A tryptophan on one of the target's helices is the landmark of this site, with a ring that offers both a broad packing surface and a hydrogen bond donor. The target is a TetR family transcriptional regulator from Nonomuraea, possibly just one domain of it, and the binder is a helical minibinder of 88 residues.

Target: MVPGLREELFEGMWQGVLAGGYAEGARWIAEQRELGRVQTGDPEATAAVLLSSLTYYPLLRLLIGHTPGDLEPERFLAAWVEHAAVTLGLPPAARP

Starting binder: MKRFLKHFARGLAKFLGADEEALEELEEVLEEVEKSEDDDEEDAEKVYEALKEIARRSKDDDDDDAKKEFVLIVAAGIVLFVALVASA

This is the structural model for those sequences.
């Protein structure tokens, strides 16, 4: 275990990224909904789900050295973007 | 988006252990982003490049490589996410 890692996560991530970034991410998603670009019933919860999943995968790599199935970062990011598109109701090219 | 990027950039840079000089350089980039009339994707790319440079300049040891990977995956995801929404 890396000494001080818990404190670095709590203070660095929590005070800058998690406390403020989630709120501003929710605000941005709500603005995109107002513009008709995304569809979501709850921008705050949607931001929390998307940002949490984005940060948890590389957190697991940091803490335990790999992820289930040894999924590569590039494949994770591609899948994450596809999941985000579905979650936000973004049209694939084939949508009516 | 500018405030979102500023919160993430600052938190991730501190997580990397960026020194005072690197943090001042980041703040200059964030001021440029705040004042710019660029679209959200260009702003996100500027922040990503700044974090990438901070990670490149960070002192190398075993735990720093894992922290660098964490920051770059998250930052890349944010750029891709913004690009996805911008294309909608």
């Amino acid at each position: 275990m890396v000494p001080g890692l818990r404190e670095e996560l709590f203070e660095g991530m929590w005070q800058g990224v998690l406390a403020g970034g989630y709120a501003e991410g929710a605000r941005w998603i709500a603005e995109q909904r107002e513009l008709g670009r995304v569809q979501t019933g709850d921008p705050e919860a949607t931001a929390a789900v998307l940002l949490s999943s984005l940060t948890y995968y590389p957190l697991l790599r940091l803490l335990i050295g790999h992820t289930p199935g040894d999924l590569e970062p590039e494949r994770f990011l591609a899948a994450w973007v596809e999941h985000a598109a579905v979650t936000l109701g973004l049209p694939p090219a084939a949508r009516p | 988006m500018k405030r979102f990027l500023k919160h993430f950039a600052r938190g991730l840079a501190k997580f990397l252990g960026a020194d005072e000089e690197a943090l001042e350089e980041l703040e200059e980039v964030l001021e440029e982003v705040e004042k710019s009339e660029d679209d959200d994707e260009e702003d996100a790319e500027k922040v990503y490049e700044a974090l990438k440079e901070i990670a490149r300049r960070s002192k190398d040891d075993d735990d720093d490589d894992a922290k660098k990977e964490f920051v770059l995956i998250v930052a890349a995801g944010i750029v891709l996410f913004v690009a996805l929404v911008a294309s909608a």

That tryptophan is target W28, and the binder meets it and the surrounding surface mainly through helices 1 and 4. All structures and effects on binding here are computed, not measured. Each step makes one or more replacements in the template, meaning the best binder so far.

Step 1 is L80->R, on helix 4, where the leucine lies against target L77 and V81. The replacement is predicted to be neutral, so the template stays. Arginine keeps both contacts and adds a salt bridge to target E74, but binder I73 loses target L77, and the gain and loss may cancel.

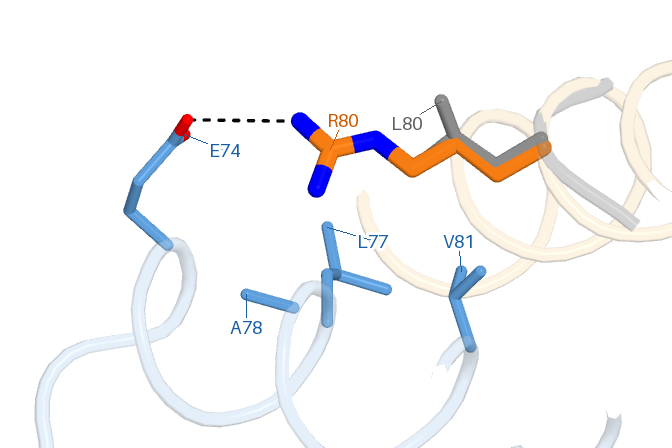
L80->R beside target E74, L77 and V81, with the old side chain gray, the new one orange and target residues blue. Here and below, any dashes link polar atoms that lie close in one sampled model; the text counts only contacts that most of the models share.

Step 2 tries A76->V/L84->M. The alanine only grazes target L77, while the leucine sits among target V81, A84, A85 and L90. Predicted affinity is essentially unchanged, and neither is kept. Valine rests more fully on target L77 and methionine has the same partners as leucine, so the extra packing seems to add little.

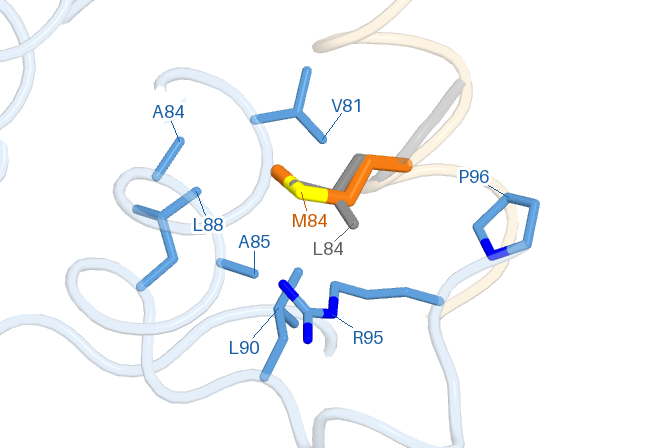
L84->M among target V81, A84, A85 and L90.

Step 3 combines I54->V/L80->R/F81->N. Binder I54 has no steady target contact, L80 touches target L77 and V81, and F81 nestles among target W28, I29, L50, W80, A84 and L88. Predicted affinity increases, and all three enter the template. The arginine again pairs with target E74, while the asparagine touches only target W80. Binder I73 gains target F76, binder V82 gains target W28, and binder L84 trades target A84, A85 and L90 for P96. Removing the bulky ring may let helix 4 settle differently, though no variant isolates that replacement.

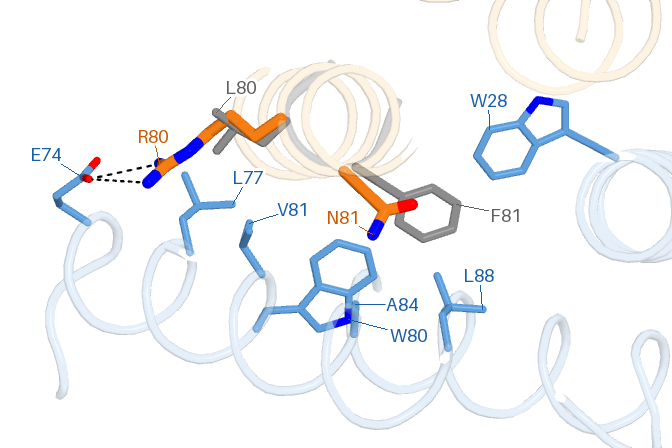
F81->N and L80->R with target W28, E74, L77 and W80.

Step 4 moves to helix 1 with F8->I/K14->L. The phenylalanine contacts target V17, G21 and L51, and the lysine has no lasting target partner. The pair is predicted to boost binding and is carried forward. Isoleucine retains only target V17, leucine makes no steady contact, and binder F70 loses target M13. These contacts don't explain the gain, and neither replacement can claim it alone.

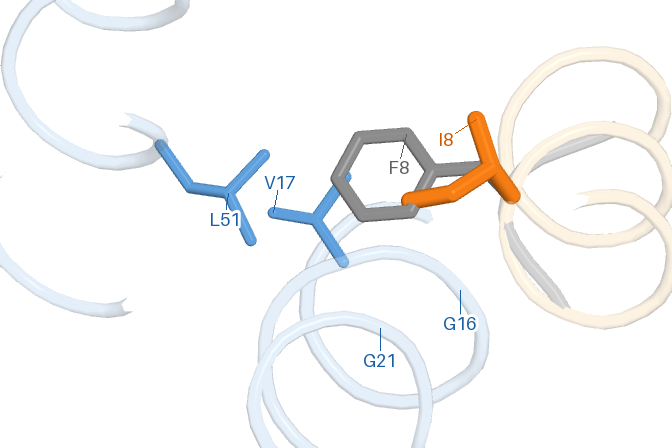
F8->I near target V17, G21 and L51.

Step 5 is K67->R, at a lysine that in this template just brushes target L62. Predicted affinity decreases sharply, and lysine stays. Arginine forms a salt bridge with target E8, and binder F70 regains target M13. Nothing there accounts for the drop, which shows that a modelled salt bridge is no guarantee of improvement.

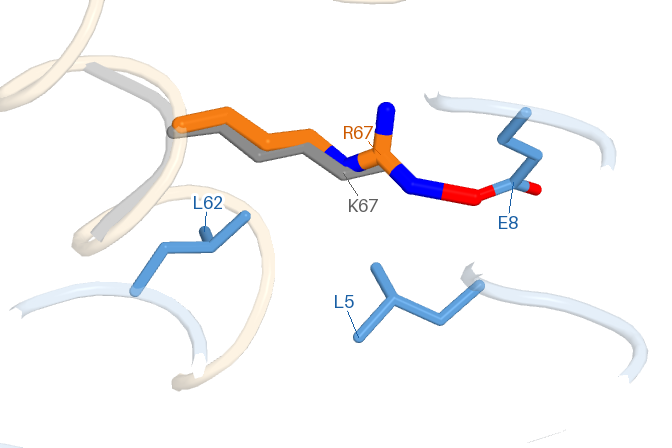
K67->R with target L5, E8 and L62.

Step 6, A75->G, alters a helix 4 alanine with no regular target contact. It is predicted to be beneficial and joins the template. Glycine has no steady contact either, but neighboring binder A76 now rests on target L77. Glycine usually costs helix stability, so perhaps a small adjustment of the helix outweighs that here.

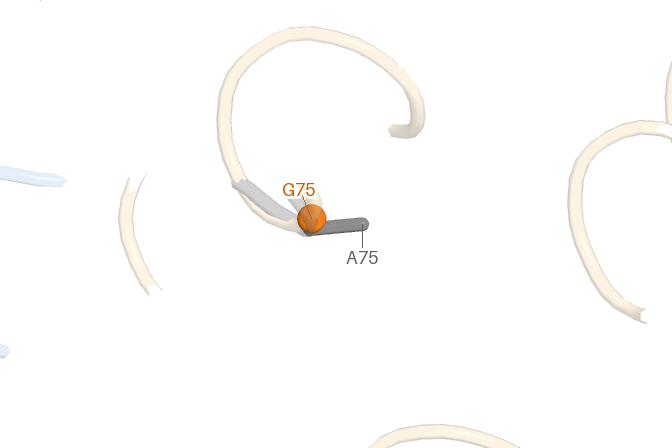
A75->G, with no target residue near enough to draw.

Step 7 makes I73->W/V85->D. The isoleucine is surrounded by target Y57, P58, P73, F76 and L77, and the valine by target W28, Q32, R37 and L90. This is predicted to be strongly deleterious and is dropped. The binder can no longer be placed reliably. Tryptophan may overfill the first patch, and aspartate may be costly to bury in the second.

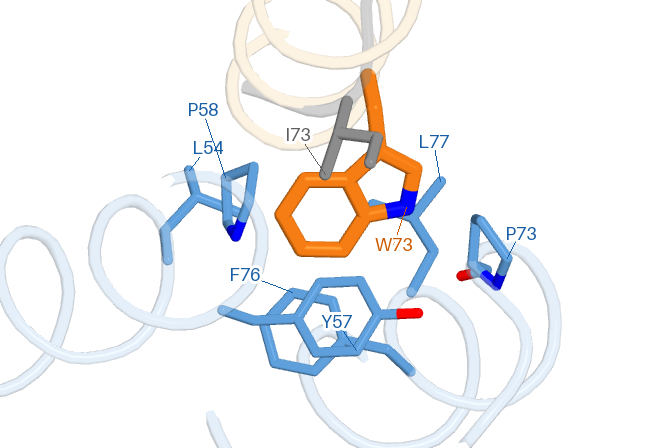
I73->W laid onto the template's pose, among target Y57, P58, F76 and L77.

Step 8 introduces A76->F/N81->F/L84->F, where the old residues touch target L77, target W80, and target V81 and P96, respectively. Predicted affinity decreases steeply, leaving the template as it is. Every ring finds partners, with binder F81 reaching target W28, W80, A84 and L88. However, binder R80 loses its bridge to target E74, and binder V85 leaves target R37 and L90. The combined bulk probably displaces helix 4.

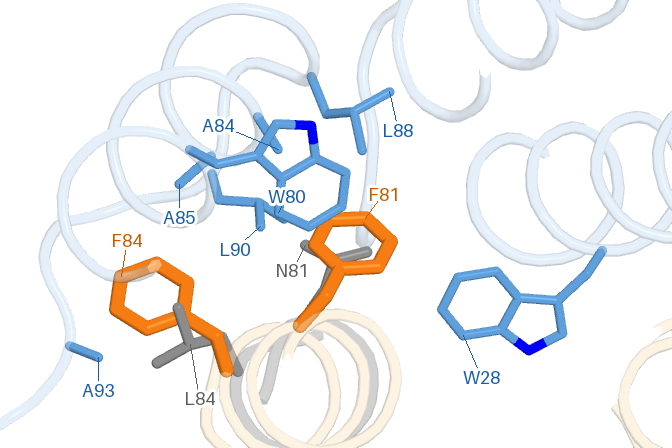
N81->F and L84->F with target W28, W80, A85 and L90.

Step 9 is A88->D, at the binder's C terminus, where alanine lies against target R37 and P91. It is predicted to diminish binding greatly and is not kept. Aspartate holds no steady contact, even with target R37, and binder F15 loses target L62. The carboxylate may prefer water to the spot that the methyl group fills.

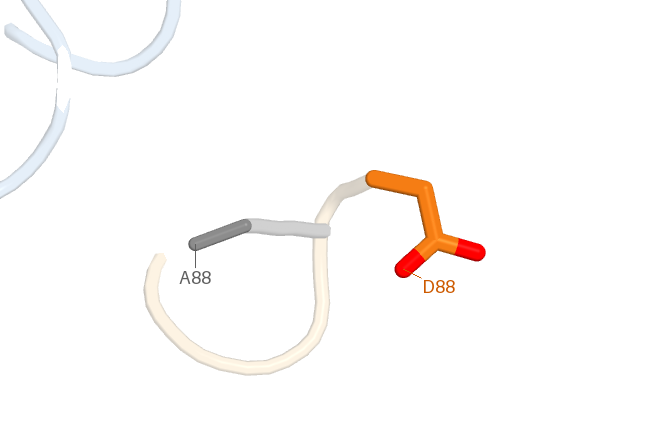
A88->D, with the old binder laid onto the new pose and no target residue close enough to show.

Step 10 pairs G77->Q/A88->F. The glycine lightly touches target L54, L77, W80 and V81, and the alanine meets target R37 and P91. A large decrease in predicted affinity rules the pair out. No dependable pose emerges. Glutamine plausibly lacks room where the glycine faces the target, although the terminal ring could also be responsible.

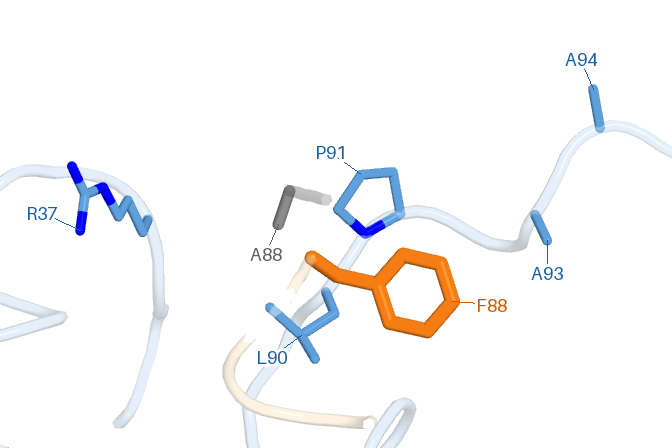
A88->F near target R37, L90 and P91.

Step 11 tries M1->L/L84->F/V85->L. Binder M1 touches target W28, L84 touches target V81 and P96, and V85 touches target W28, Q32, R37 and L90. The set is predicted to be highly deleterious and is discarded. Both new leucines keep target W28, but binder L85 loses target R37 and the phenylalanine shifts to target A85 and L90. Binder D40 and A88 also lose their contacts, suggesting that larger side chains pry this end away.

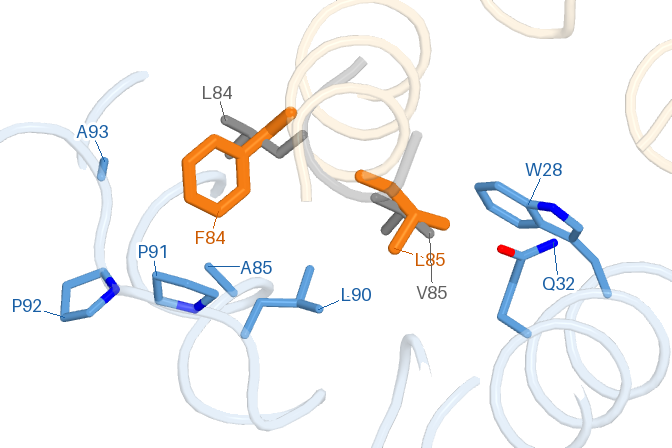
V85->L and L84->F with target W28, Q32, A85 and L90.

Step 12 is R80->Q/V85->I. The arginine bridges to target E74 and lies along target L77 and V81, while the valine occupies its niche by target W28 and R37. Predicted affinity decreases markedly, so both originals stay. Glutamine keeps only target V81. Isoleucine adds target V38 and L88, but binder A88 loses target R37. Either the lost arginine contacts or crowding at position 85 could be the cause.

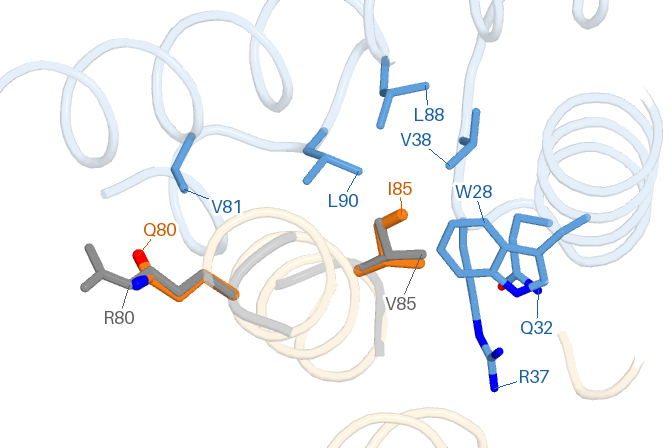
V85->I and R80->Q with target W28, R37, V38 and V81.

Step 13, F4->L, replaces a ring lying over target G21, E24, G25 and L51. It is predicted to diminish binding, and phenylalanine remains. Leucine keeps the other partners but misses target L51. Glycines leave a flat stretch on a helix, and an aromatic ring probably covers it better while reaching farther.

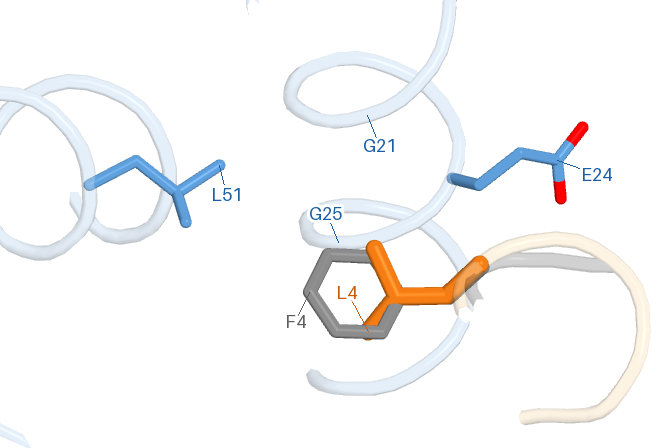
F4->L over target G21, E24, G25 and L51.

Step 14 is V82->I, at a valine touching target W28. Predicted affinity decreases, and the template is retained. Isoleucine touches the same tryptophan and nothing more, so the contacts offer no clear reason, though space may be tight.

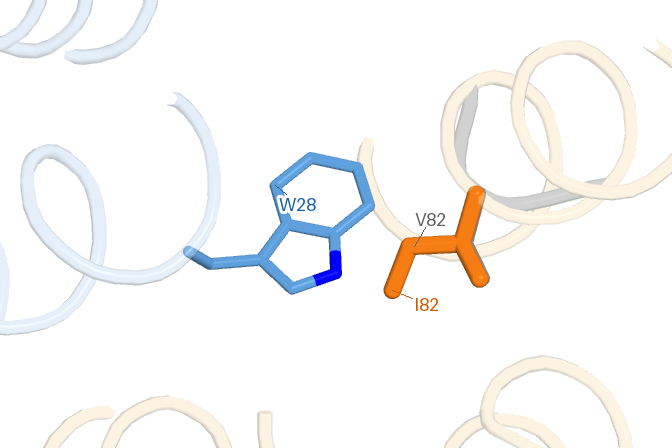
V82->I beside target W28.

Step 15 combines R3->V/E69->N/A76->K. Binder R3 forms a salt bridge with target E24 and lies against the like-charged target R27, binder E69 pairs with target R61, and binder A76 rests on target L77. The combination is predicted to diminish binding severely and is set aside. The variant has no trustworthy pose. Removing the charge pairs and putting lysine against a leucine are both plausible causes.

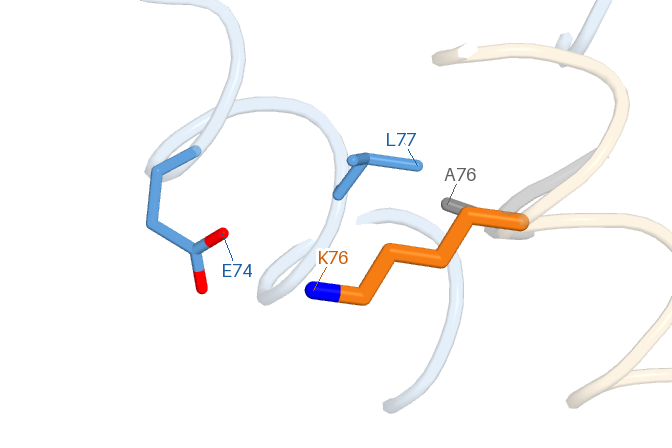
A76->K laid onto the template's pose, near target E74 and L77.

Step 16 makes D40->Y on helix 3, where aspartate hydrogen bonds to target W28. This is predicted to be deleterious, so aspartate stays. Tyrosine lies against target W28 and Q32 and hydrogen bonds to target E31 instead. Apparently these do not make up for the original bond to the tryptophan.

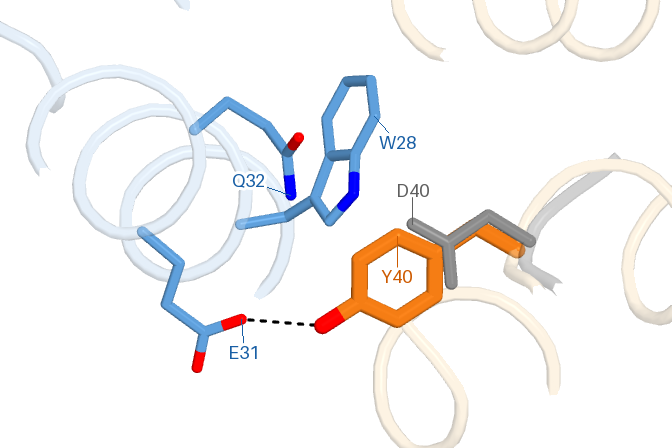
D40->Y with target W28, E31 and Q32.

Step 17 is M1->S/D40->W/L84->N. The methionine and aspartate both engage target W28, and the leucine contacts target V81 and P96. Predicted affinity decreases heavily, and none is adopted. The binder's placement becomes uncertain, possibly because the tryptophan loses its usual partners just as a hydrophobic contact on helix 4 turns polar.

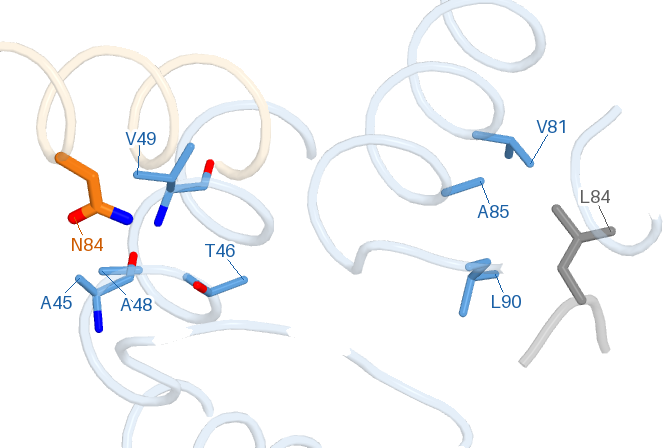
L84->N laid onto the template's pose, near target V81, A85 and L90.

Step 18 adds hydroxyls with F4->Y/F15->Y. Binder F4 covers target G21, E24, G25 and L51, and binder F15 contacts target L9 and L62. The pair is predicted to be very deleterious and is rejected. Binder Y4 leaves target G21 and L51 for W28, while binder Y15 only skims target L62. The hydroxyls likely suit these nonpolar surroundings poorly, though their effects cannot be separated.

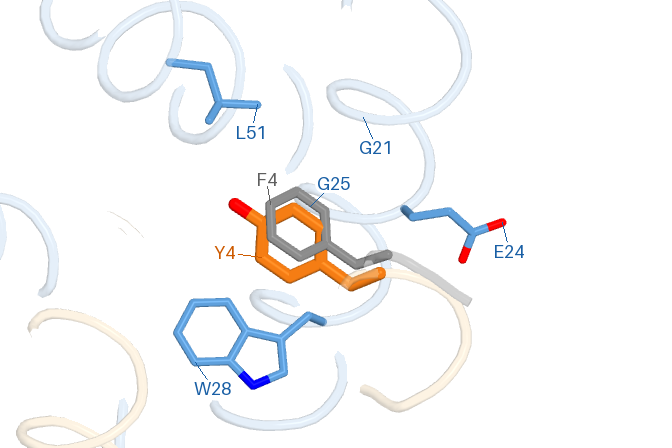
F4->Y with target G21, G25, W28 and L51.

Step 19 tries R80->L/V85->I. The arginine engages target E74, L77 and V81, and the valine meets target W28, Q32, R37 and L90. Together they are predicted to diminish binding substantially, and the template stands. Leucine keeps only target V81, isoleucine trades target L90 for V38 and L88, and binder R3 loses its bridge to target E24. Isoleucine is a suspect because it also appears in step 12, and leucine and arginine are about equal in step 1. That comparison uses an earlier template, however, and V85->I is never tested alone.

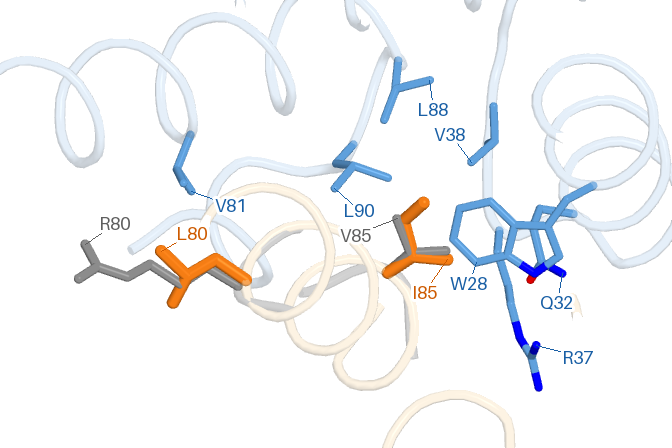
V85->I and R80->L with target W28, R37, V38, V81 and L88.

The best design overall is the template from step 6, carrying F8->I/K14->L/I54->V/A75->G/L80->R/F81->N. Its predicted affinity is far above that of the start, and its interface is modelled with confidence.

Final binder: MKRFLKHIARGLALFLGADEEALEELEEVLEEVEKSEDDDEEDAEKVYEALKEVARRSKDDDDDDAKKEFVLIVGAGIVRNVALVASA

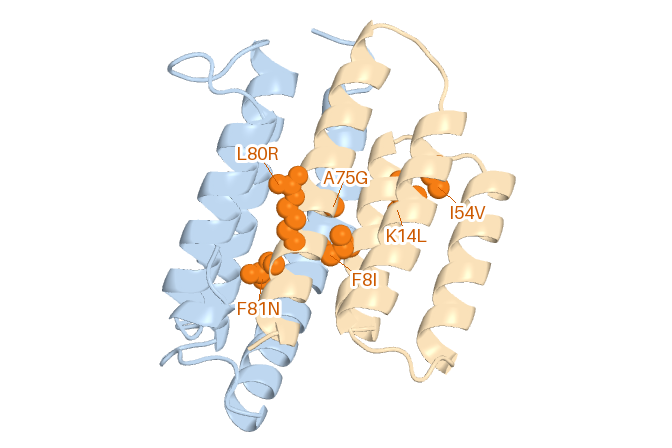
The whole complex, with the target pale blue, the binder pale orange and side chains that differ from the start as orange spheres.

The predictions favor a binder whose helix 4 lies closely along the target with modestly sized side chains toward its end. Binder F70, I73 and V74 cover the hydrophobic patch around target T55 and P58, followed by small residues at binder positions 75 to 77, then N81, V82, L84, V85 and A88. On helix 1, position 4 does best as phenylalanine over the target's glycines, with binder F15 against target leucines. Target W28 is best served by a hydrogen bond from binder D40 and packing from binder M1, V82 and V85. Binder R3, K67, E69 and R80 supply matching charges for target E24, E8, R61 and E74, respectively.

Single replacements give the clearest support for binder F4, D40, K67, G75, V82 and A88, while the other preferences rest on combined replacements or modelled contacts. The predictions argue against adding bulk near the end of helix 4, putting polar groups into nonpolar contacts, and assuming that more contacts mean a better design.